Side-chain replacements in a minibinder against glutaredoxin

A methionine on a helix of glutaredoxin, together with a nearby valine, forms a nonpolar patch bordered by charged and polar residues. An 88-residue minibinder is modelled against this site. All structures and outcomes here are predictions, with no affinity measurements behind them.

Target sequence: MEKKKNNNIIVYSKNNCGYCDKAKALLKGLGLSFEVKKMEEFESVDAMIEDIGKKVRSMPQIKIDGELVGGYNQLVEYYNKLGKVDFKGTIRNE

Starting binder: EERLLRRLMRIVRRALRRGGPEAAMQAAQRFLQRNPNVSKRTFRRFYRFMKRILGANEFNKLFFGAAGAKGKSEDKLIDFMEFQLSSP

Structure prediction before any mutation:
């Protein structure tokens, strides 16, 4: 199945966050466009939680087309199921 | 709670001397994960301690980014810091 438009991908991120960096690097390596919403740019923690749509305890959090995928490990699993990465998050050259 | 705060402060000062601001943050995270029932009042005191020992510029960069503290009340900043330190 071929899609002509990018998925709407949002990465919720914070400073000093290695997995946030890994999530962004994975998406960039897959050639995907994404928006970064930084924790500190929200008016409050509650406003951020409302935007995410679920009470979360960690960063990053990734939404794809309005659906919360979860953190970095869940992002890897998402693209592993699509054949785009291995279970370690290494991009398949195809 | 006073003993817990004193231990936390000691651990953080030691980590700051040995590894700098990021090490201090990581030490605080580990301690608070082992001690999850810290009251809001005690956490506010810890917030002010961290700001004092790091200085406002370094503290804000570490927890909120260069501009992230601007325009926010102290209570909101405490909530952000608590979220950041409570995440695994």
């Amino acid at each position: 199945m071929e899609k002509k438009k990018n998925n709407n991908i949002i990465v919720y991120s914070k400073n000093n966050c290695g997995y946030c960096d890994k999530a962004k690097a994975l998406l960039k390596g897959l050639g995907l466009s994404f928006e970064v919403k930084k924790m500190e740019e929200f008016e409050s923690v509650d406003a951020m939680i409302e935007d995410i749509g679920k009470k979360v305890r960690s960063m990053p959090q990734i939404k794809i087309d309005g659906e919360l995928v979860g953190g970095y490990n869940q992002l890897v699993e998402y693209y592993n199921k699509l054949g785009k990465v291995d279970f370690k998050g290494t991009i398949r050259n195809e | 709670e006073e003993r817990l705060l004193r231990r936390l402060m000691r651990i953080v000062r030691r980590a700051l001397r040995r590894g700098g601001p990021e090490a201090a943050m990581q030490a605080a995270q580990r301690f608070l994960q082992r001690n999850p029932n810290v009251s809001k009042r005690t956490f506010r005191r810890f917030y002010r301690f961290m700001k004092r020992i790091l200085g406002a510029n370094e503290f804000n960069k570490l927890f909120f980014g260069a501009a992230g503290a601007k325009g926010k009340s102290e209570d909101k900043l405490i909530d952000f810091m608590e979220f950041q330190l409570s995440s695994p």

In the starting model, binder helix 5 lays F80 and F83 across that patch, target M39 and V45, with binder D79 and Q84 alongside. Binder K76 forms a salt bridge with target E43. Each mutant is made from, and compared with, the running best, initially this design. Replacements and numbered positions always refer to the binder.

The first mutant, K to Y at position 61 in helix 4 with D to F at position 79 in helix 5, ranks far worse. The lysine has no lasting contact, whereas the aspartate lies against target V45. A phenyl ring may be too bulky there, but the mutant cannot be placed reliably, so its contacts are unknown.

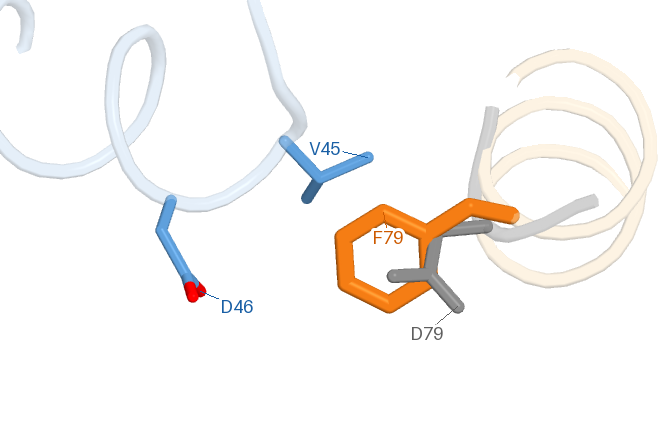
D to F at position 79 beside target V45 and D46, with the old side chain gray, the new one orange and target residues blue. Throughout, dashed lines are the polar contacts of just the one model drawn; a bond that most other predictions lack is treated as absent in the text.

Combining F to S at position 63, F to T at position 83 and S to V at position 87 is strongly disfavored by the calculation. No dependable complex emerges. Binder F83 normally reaches target M39, V45, M48, V56, R57 and M59, and binder S87, in the terminal loop, hydrogen-bonds to target K14. Threonine offers less nonpolar surface and valine lacks a hydroxyl, so either could contribute.

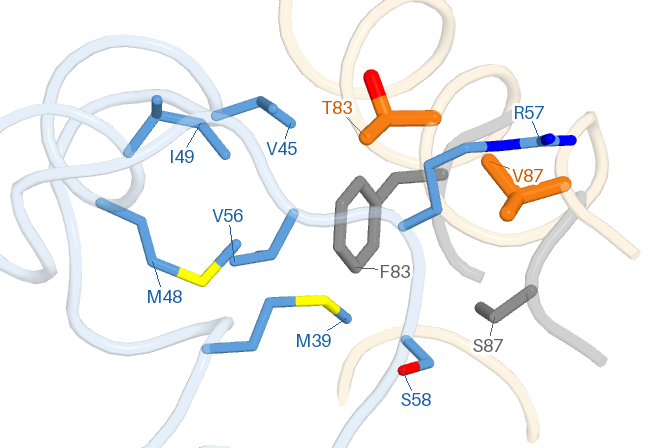
F to T at position 83 and S to V at position 87, overlaid on the earlier pose near target M39, V45 and S58.

Predicted affinity is much lower with E to L at position 22, L to Y at position 62 and F to H at position 80. The original F80 of the binder covers target M39 and F42 through V45, and the more polar histidine may suit that surface poorly. Position 62 also supplies a backbone hydrogen bond to target N16, and the mutant's uncertain placement leaves the cause open.

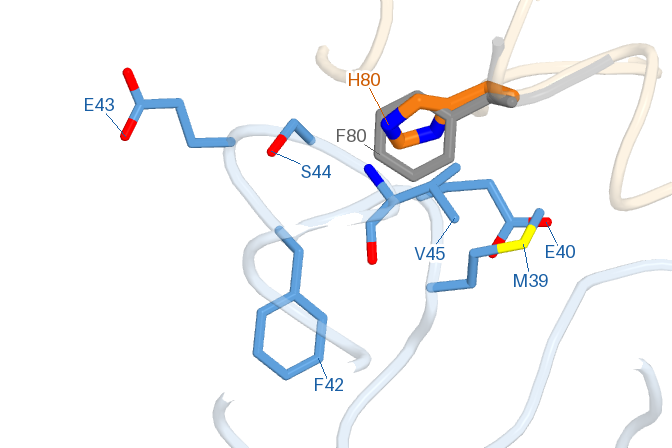
F to H at position 80, with target M39, F42 and V45.

The modelled interaction gets weaker with L to M at position 62, K to M at position 76 and F to S at position 83. The binder sits differently: position 62 leaves target N16, position 76 trades its salt bridge for target M48, V56 and R57, and the serine meets target M39 and E40. Removing both a charge and a large hydrophobic group plausibly releases the original arrangement.

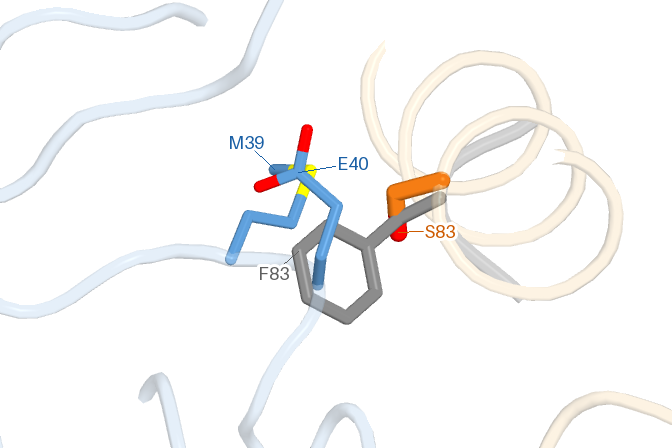
F to S at position 83 near target M39 and E40, with the old binder overlaid on the new pose.

A mutant with F to Y at position 64, F to L at position 80 and Q to M at position 84 ranks far worse. Positions 80 and 84 both touch target M39 beforehand, while position 64 only grazes target N15 and E40. The new geometry is unresolved, but nonpolar side chains near that methionine are apparently not enough.

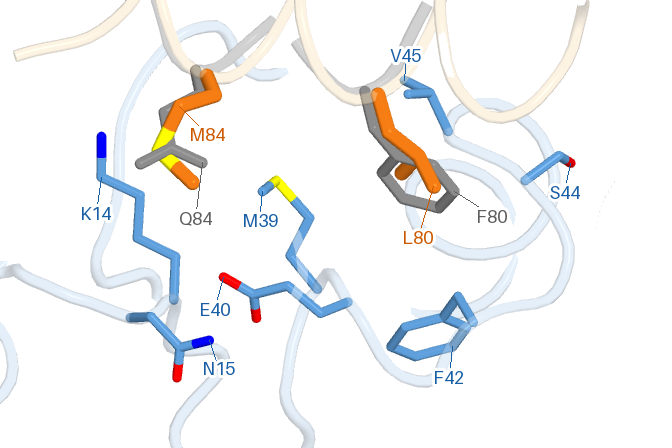
F to L at position 80 and Q to M at position 84, with target K14, M39 and V45.

Together, V to A at position 38, F to M at position 80 and F to I at position 83 are favored by the calculation, and this mutant becomes the running best. Position 38 is in a loop without lasting target contact. The methionine and isoleucine both retain target M39 and V45, although the isoleucine reaches less widely than the ring did. Binder Q84 gains a hydrogen bond to target K14, which binder S87 now bonds through its backbone. Smaller side chains may let helix 5 settle more comfortably, though no single replacement can be credited.

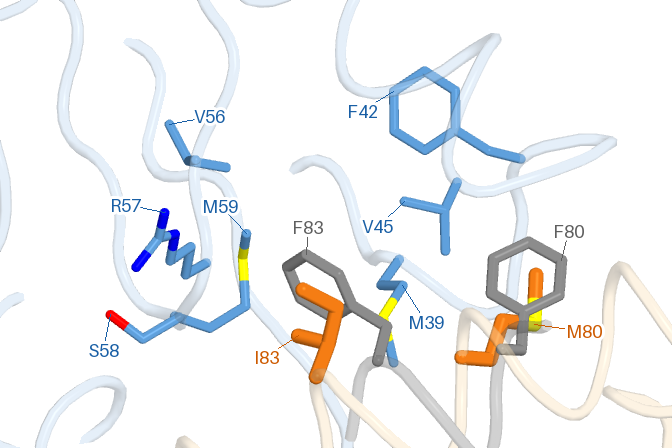
F to I at position 83 and F to M at position 80, with target M39, V45 and R57.

The set of L to A at position 32, I to V at position 78 and S to Q at position 86 is predicted to be neutral and is not kept. Only position 86, late in helix 5, approaches the target, brushing R57 and S58 with either side chain. Hydrogen bonds gained elsewhere may offset losses such as the contact of binder M80 with target V45.

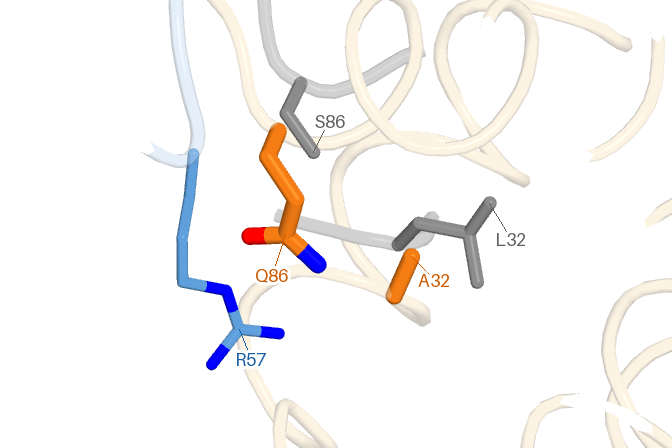
S to Q at position 86 and L to A at position 32, with target R57.

With K to Y at position 72 and K to Q at position 76, predicted affinity is lower. The tyrosine, in the loop before helix 5, still hydrogen-bonds to the target backbone. The glutamine stays against target S44 but cannot form the salt bridge to E43. Losing positive charge beside this acidic stretch is a likely explanation.

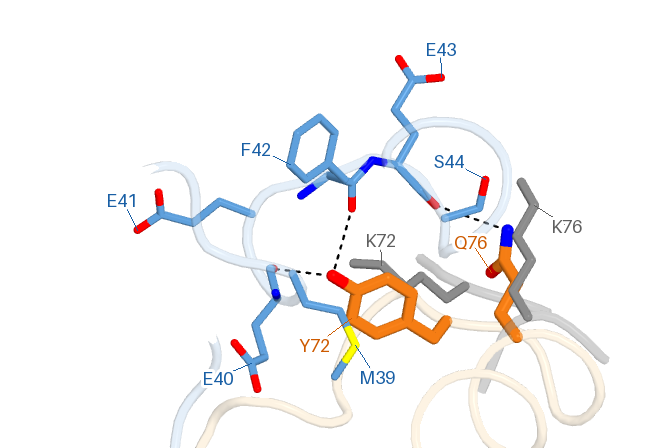
K to Y at position 72 and K to Q at position 76, with target E40, E43 and S44.

In helix 1, E to R at position 2 with V to S at position 12 ranks about the same, leaving the running best unchanged. Neither position engages the target before or after.

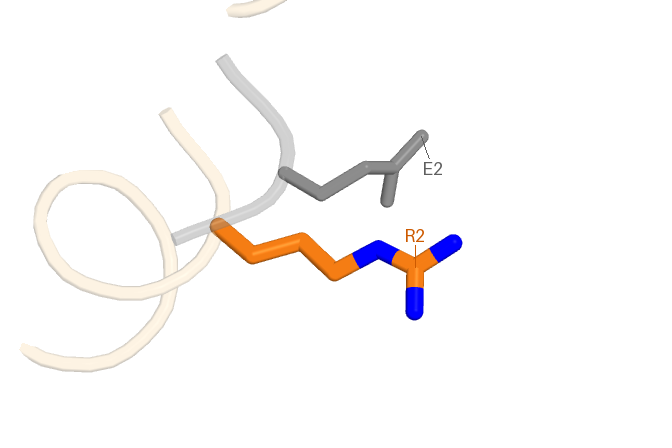
E to R at position 2, with no target residue near enough to draw.

The calculation strongly disfavors K to Q at position 72, D to E at position 79 and Q to L at position 84, and finds no reliable placement. Leucine cannot reproduce the glutamine's hydrogen bond to target K14, and position 72 loses its charge beside target E43. The longer acid next to target V45 may also matter.

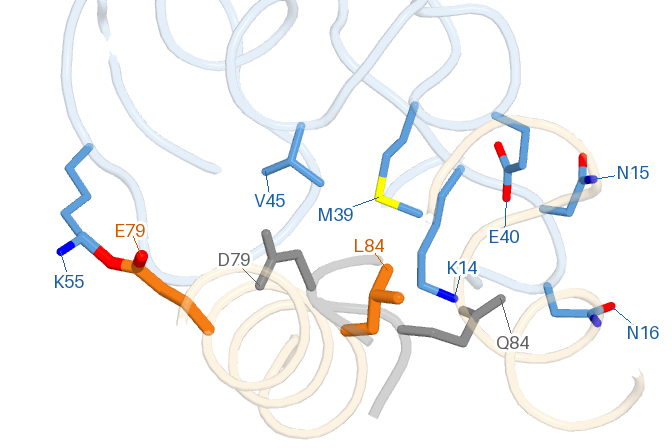
Q to L at position 84 and D to E at position 79, with target K14 and V45.

Within helix 5, D to V at position 79, I to M at position 83 and Q to K at position 84 are together predicted to be highly deleterious. All alter residues touching target V45 or K14. A lysine facing K14 could be repelled, although the complex is too uncertain to show this.

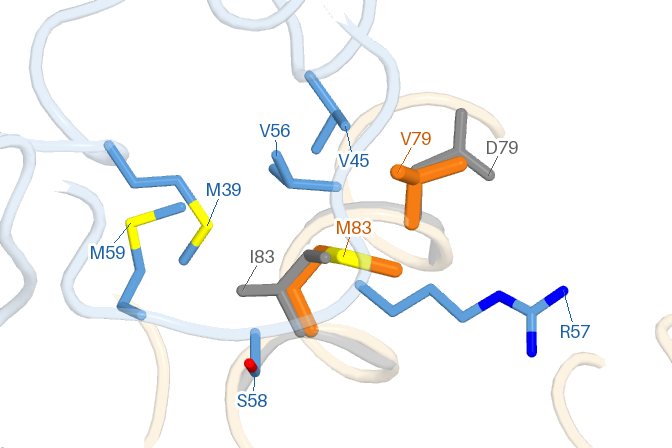
I to M at position 83 and D to V at position 79, overlaid on the earlier pose near target M39, V45 and R57.

The mutant carrying F to D at position 64, D to L at position 79 and Q to F at position 84 ranks far worse. It has no trustworthy bound geometry. Phenylalanine removes the amide that bonds target K14, and the new aspartate may sit unfavorably near target E40.

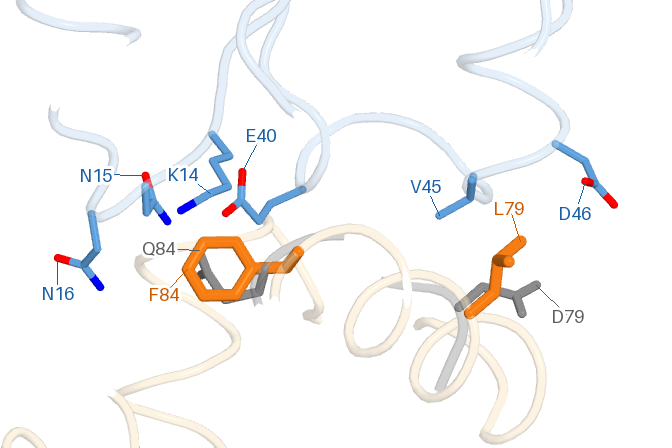
Q to F at position 84 and D to L at position 79, overlaid on the earlier pose near target K14 and V45.

After G to S at position 65, D to L at position 79 and M to L at position 80, the modelled interaction gets much weaker. The binder shifts, so that position 79 moves from target V45 to K55, position 80 keeps only V45, and loop position 65 no longer grazes target N15. New salt bridges to target D46 and R57 apparently cannot make up for this and for lost hydrogen bonds to target N16 and E40.

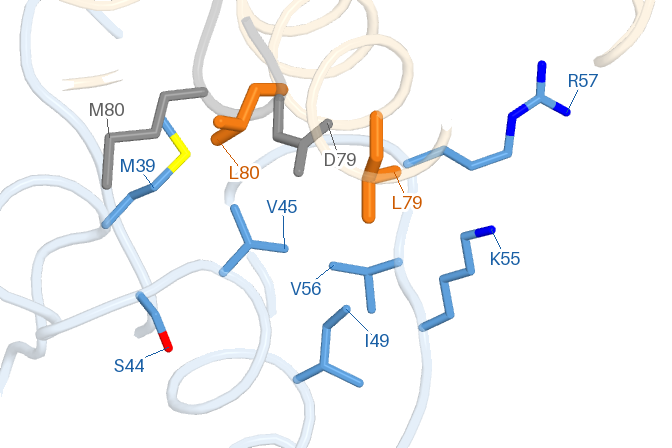
M to L at position 80 and D to L at position 79, with target M39, V45 and K55.

Pairing E to M at position 82 with S to Q at position 86 ranks worse. Position 82 stays clear of the target, and position 86 still skims target R57 and S58. The binder's tail gains contact with target Y19 but loses interactions with K14, G18 and M59, suggesting an indirect effect.

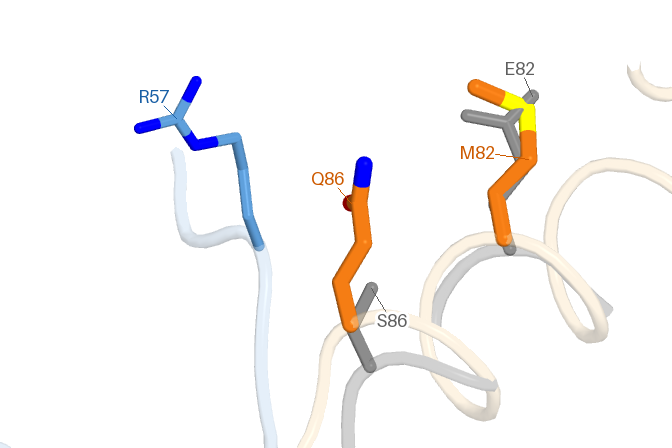
S to Q at position 86 and E to M at position 82, with target R57.

Pairing V to S at position 12 with L to V at position 62 ranks better, and both are carried forward. Position 12 remains off the interface. In helix 4, the valine only brushes target N16, where the leucine made a backbone hydrogen bond, while binder K72 gains a bond to the backbone of target F42. The serine appeared earlier in a neutral mutant, which points tentatively to the valine, but the contacts do not clearly explain the gain.

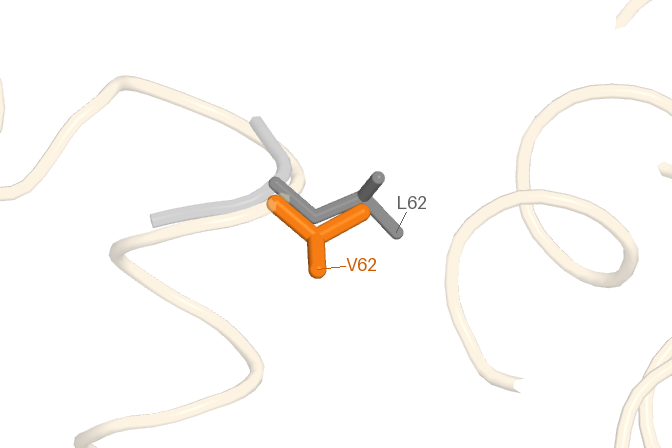
L to V at position 62, with no target residue near enough to draw.

Predicted affinity is lower for I to V at position 78, I to F at position 83 and Q to N at position 84. The ring adds contacts with target M48, V56 and M59, and the asparagine still bonds target K14. However, backbone hydrogen bonds from binder F64 to target N15 and from binder S87 to target K14 disappear. Wider nonpolar coverage may come at the expense of polar contacts.

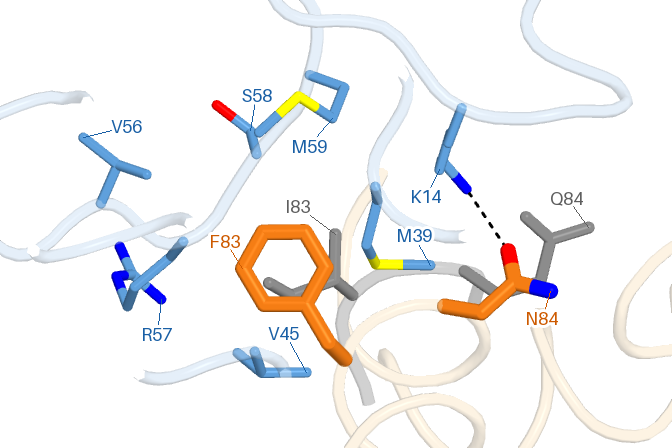
I to F at position 83 and Q to N at position 84, with target K14, M39 and V56.

The combination of F to Y at position 43, A to N at position 67 and S to Q at position 86 is predicted to be beneficial and becomes the running best. The first two, in helix 3 and a loop, make no persistent contact. The longer glutamine now rests against target R57, which also gains contact with binder I83 and a hydrogen bond to the backbone of binder P36. Because this glutamine also appeared in a neutral and a deleterious mutant, any benefit from it seems to depend on context.

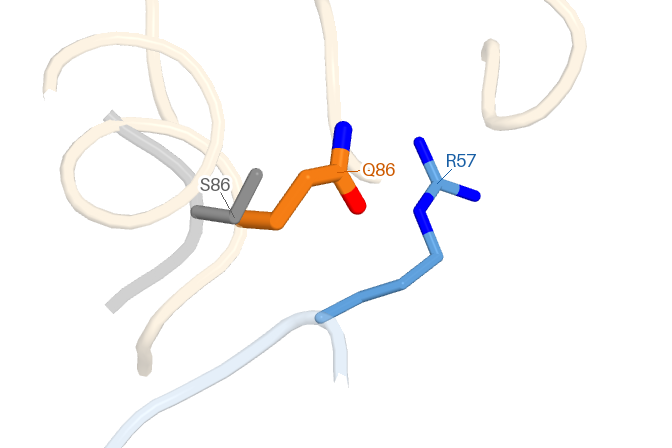
S to Q at position 86, with target R57.

Restoring two starting residues, by V to L at position 62 and I to F at position 83, is strongly disfavored by the calculation. Both residues at position 62 bond target N16 through the backbone in this setting. The phenylalanine again spreads to target M48, V56 and M59, while hydrogen bonds to target K14, N15 and R57 are lost. This supports the inference that the ring's bulk disturbs the surrounding polar contacts.

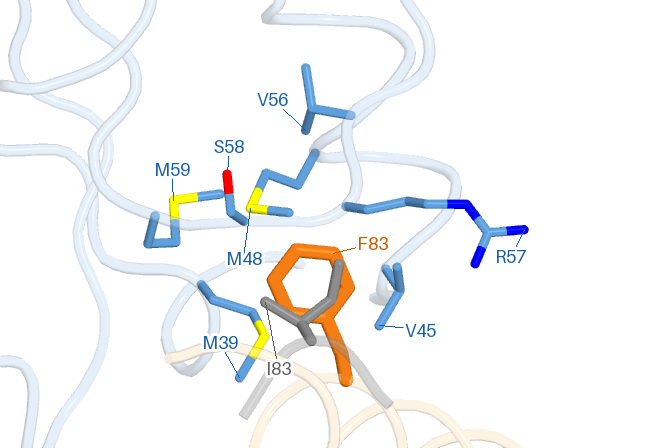
I to F at position 83, with target M39, V45, M48, V56 and M59.

A mutant with P to D at position 36, D to N at position 79 and S to Q at position 87 ranks far worse. Its position on the target is uncertain. The proline may shape the loop that bonds target R57, and the small serine fits against target S58 and bonds the backbone of M59. Disturbing either, or removing the charge at position 79, could be responsible.

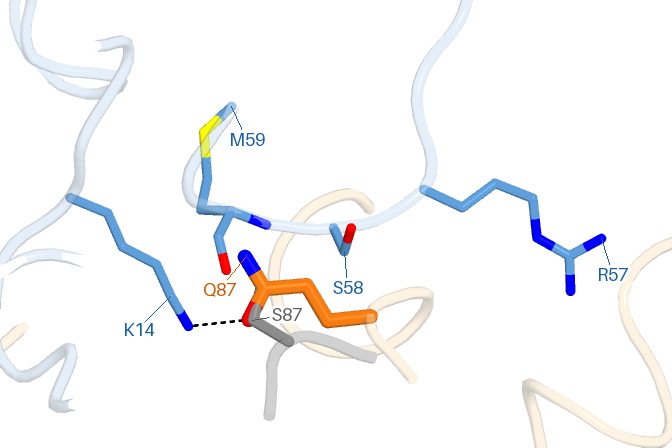
S to Q at position 87, with target K14, R57, S58 and M59.

The best design overall carries binder S12, A38, Y43, V62, N67, M80, I83 and Q86. It ranks far better than the start, and its interface is predicted with confidence.

Final binder: EERLLRRLMRISRRALRRGGPEAAMQAAQRFLQRNPNASKRTYRRFYRFMKRILGANEFNKVFFGANGAKGKSEDKLIDMMEIQLQSP

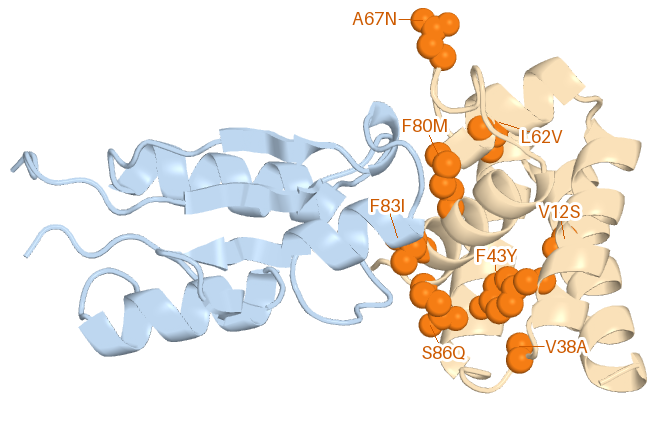
The final complex, with the target pale blue, the binder pale orange and side chains that differ from the start as orange spheres.

The predictions favor a binder whose helix 5 covers target M39 and V45 with medium-sized nonpolar side chains, methionine at position 80 and isoleucine at position 83. Around them, they favor lysines at positions 72 and 76 for the target's F42 backbone and E43, aspartate at position 79, glutamines at positions 84 and 86 for target K14 and R57, and serine at position 87 for target S58 and M59. Backbone hydrogen bonds from positions 36, 62 and 64 to target R57, N16 and N15 extend the interface.

The calculation disfavors mutants that put phenylalanine, methionine or a small polar residue at position 83, put leucine or histidine at position 80, remove the lysines, or replace the residues at positions 79, 84 or 87. These replacements all came in combination, so their individual costs are inferred. Overall, the predictions favor covering the nonpolar patch while keeping the hydrogen bonds and salt bridge around its rim.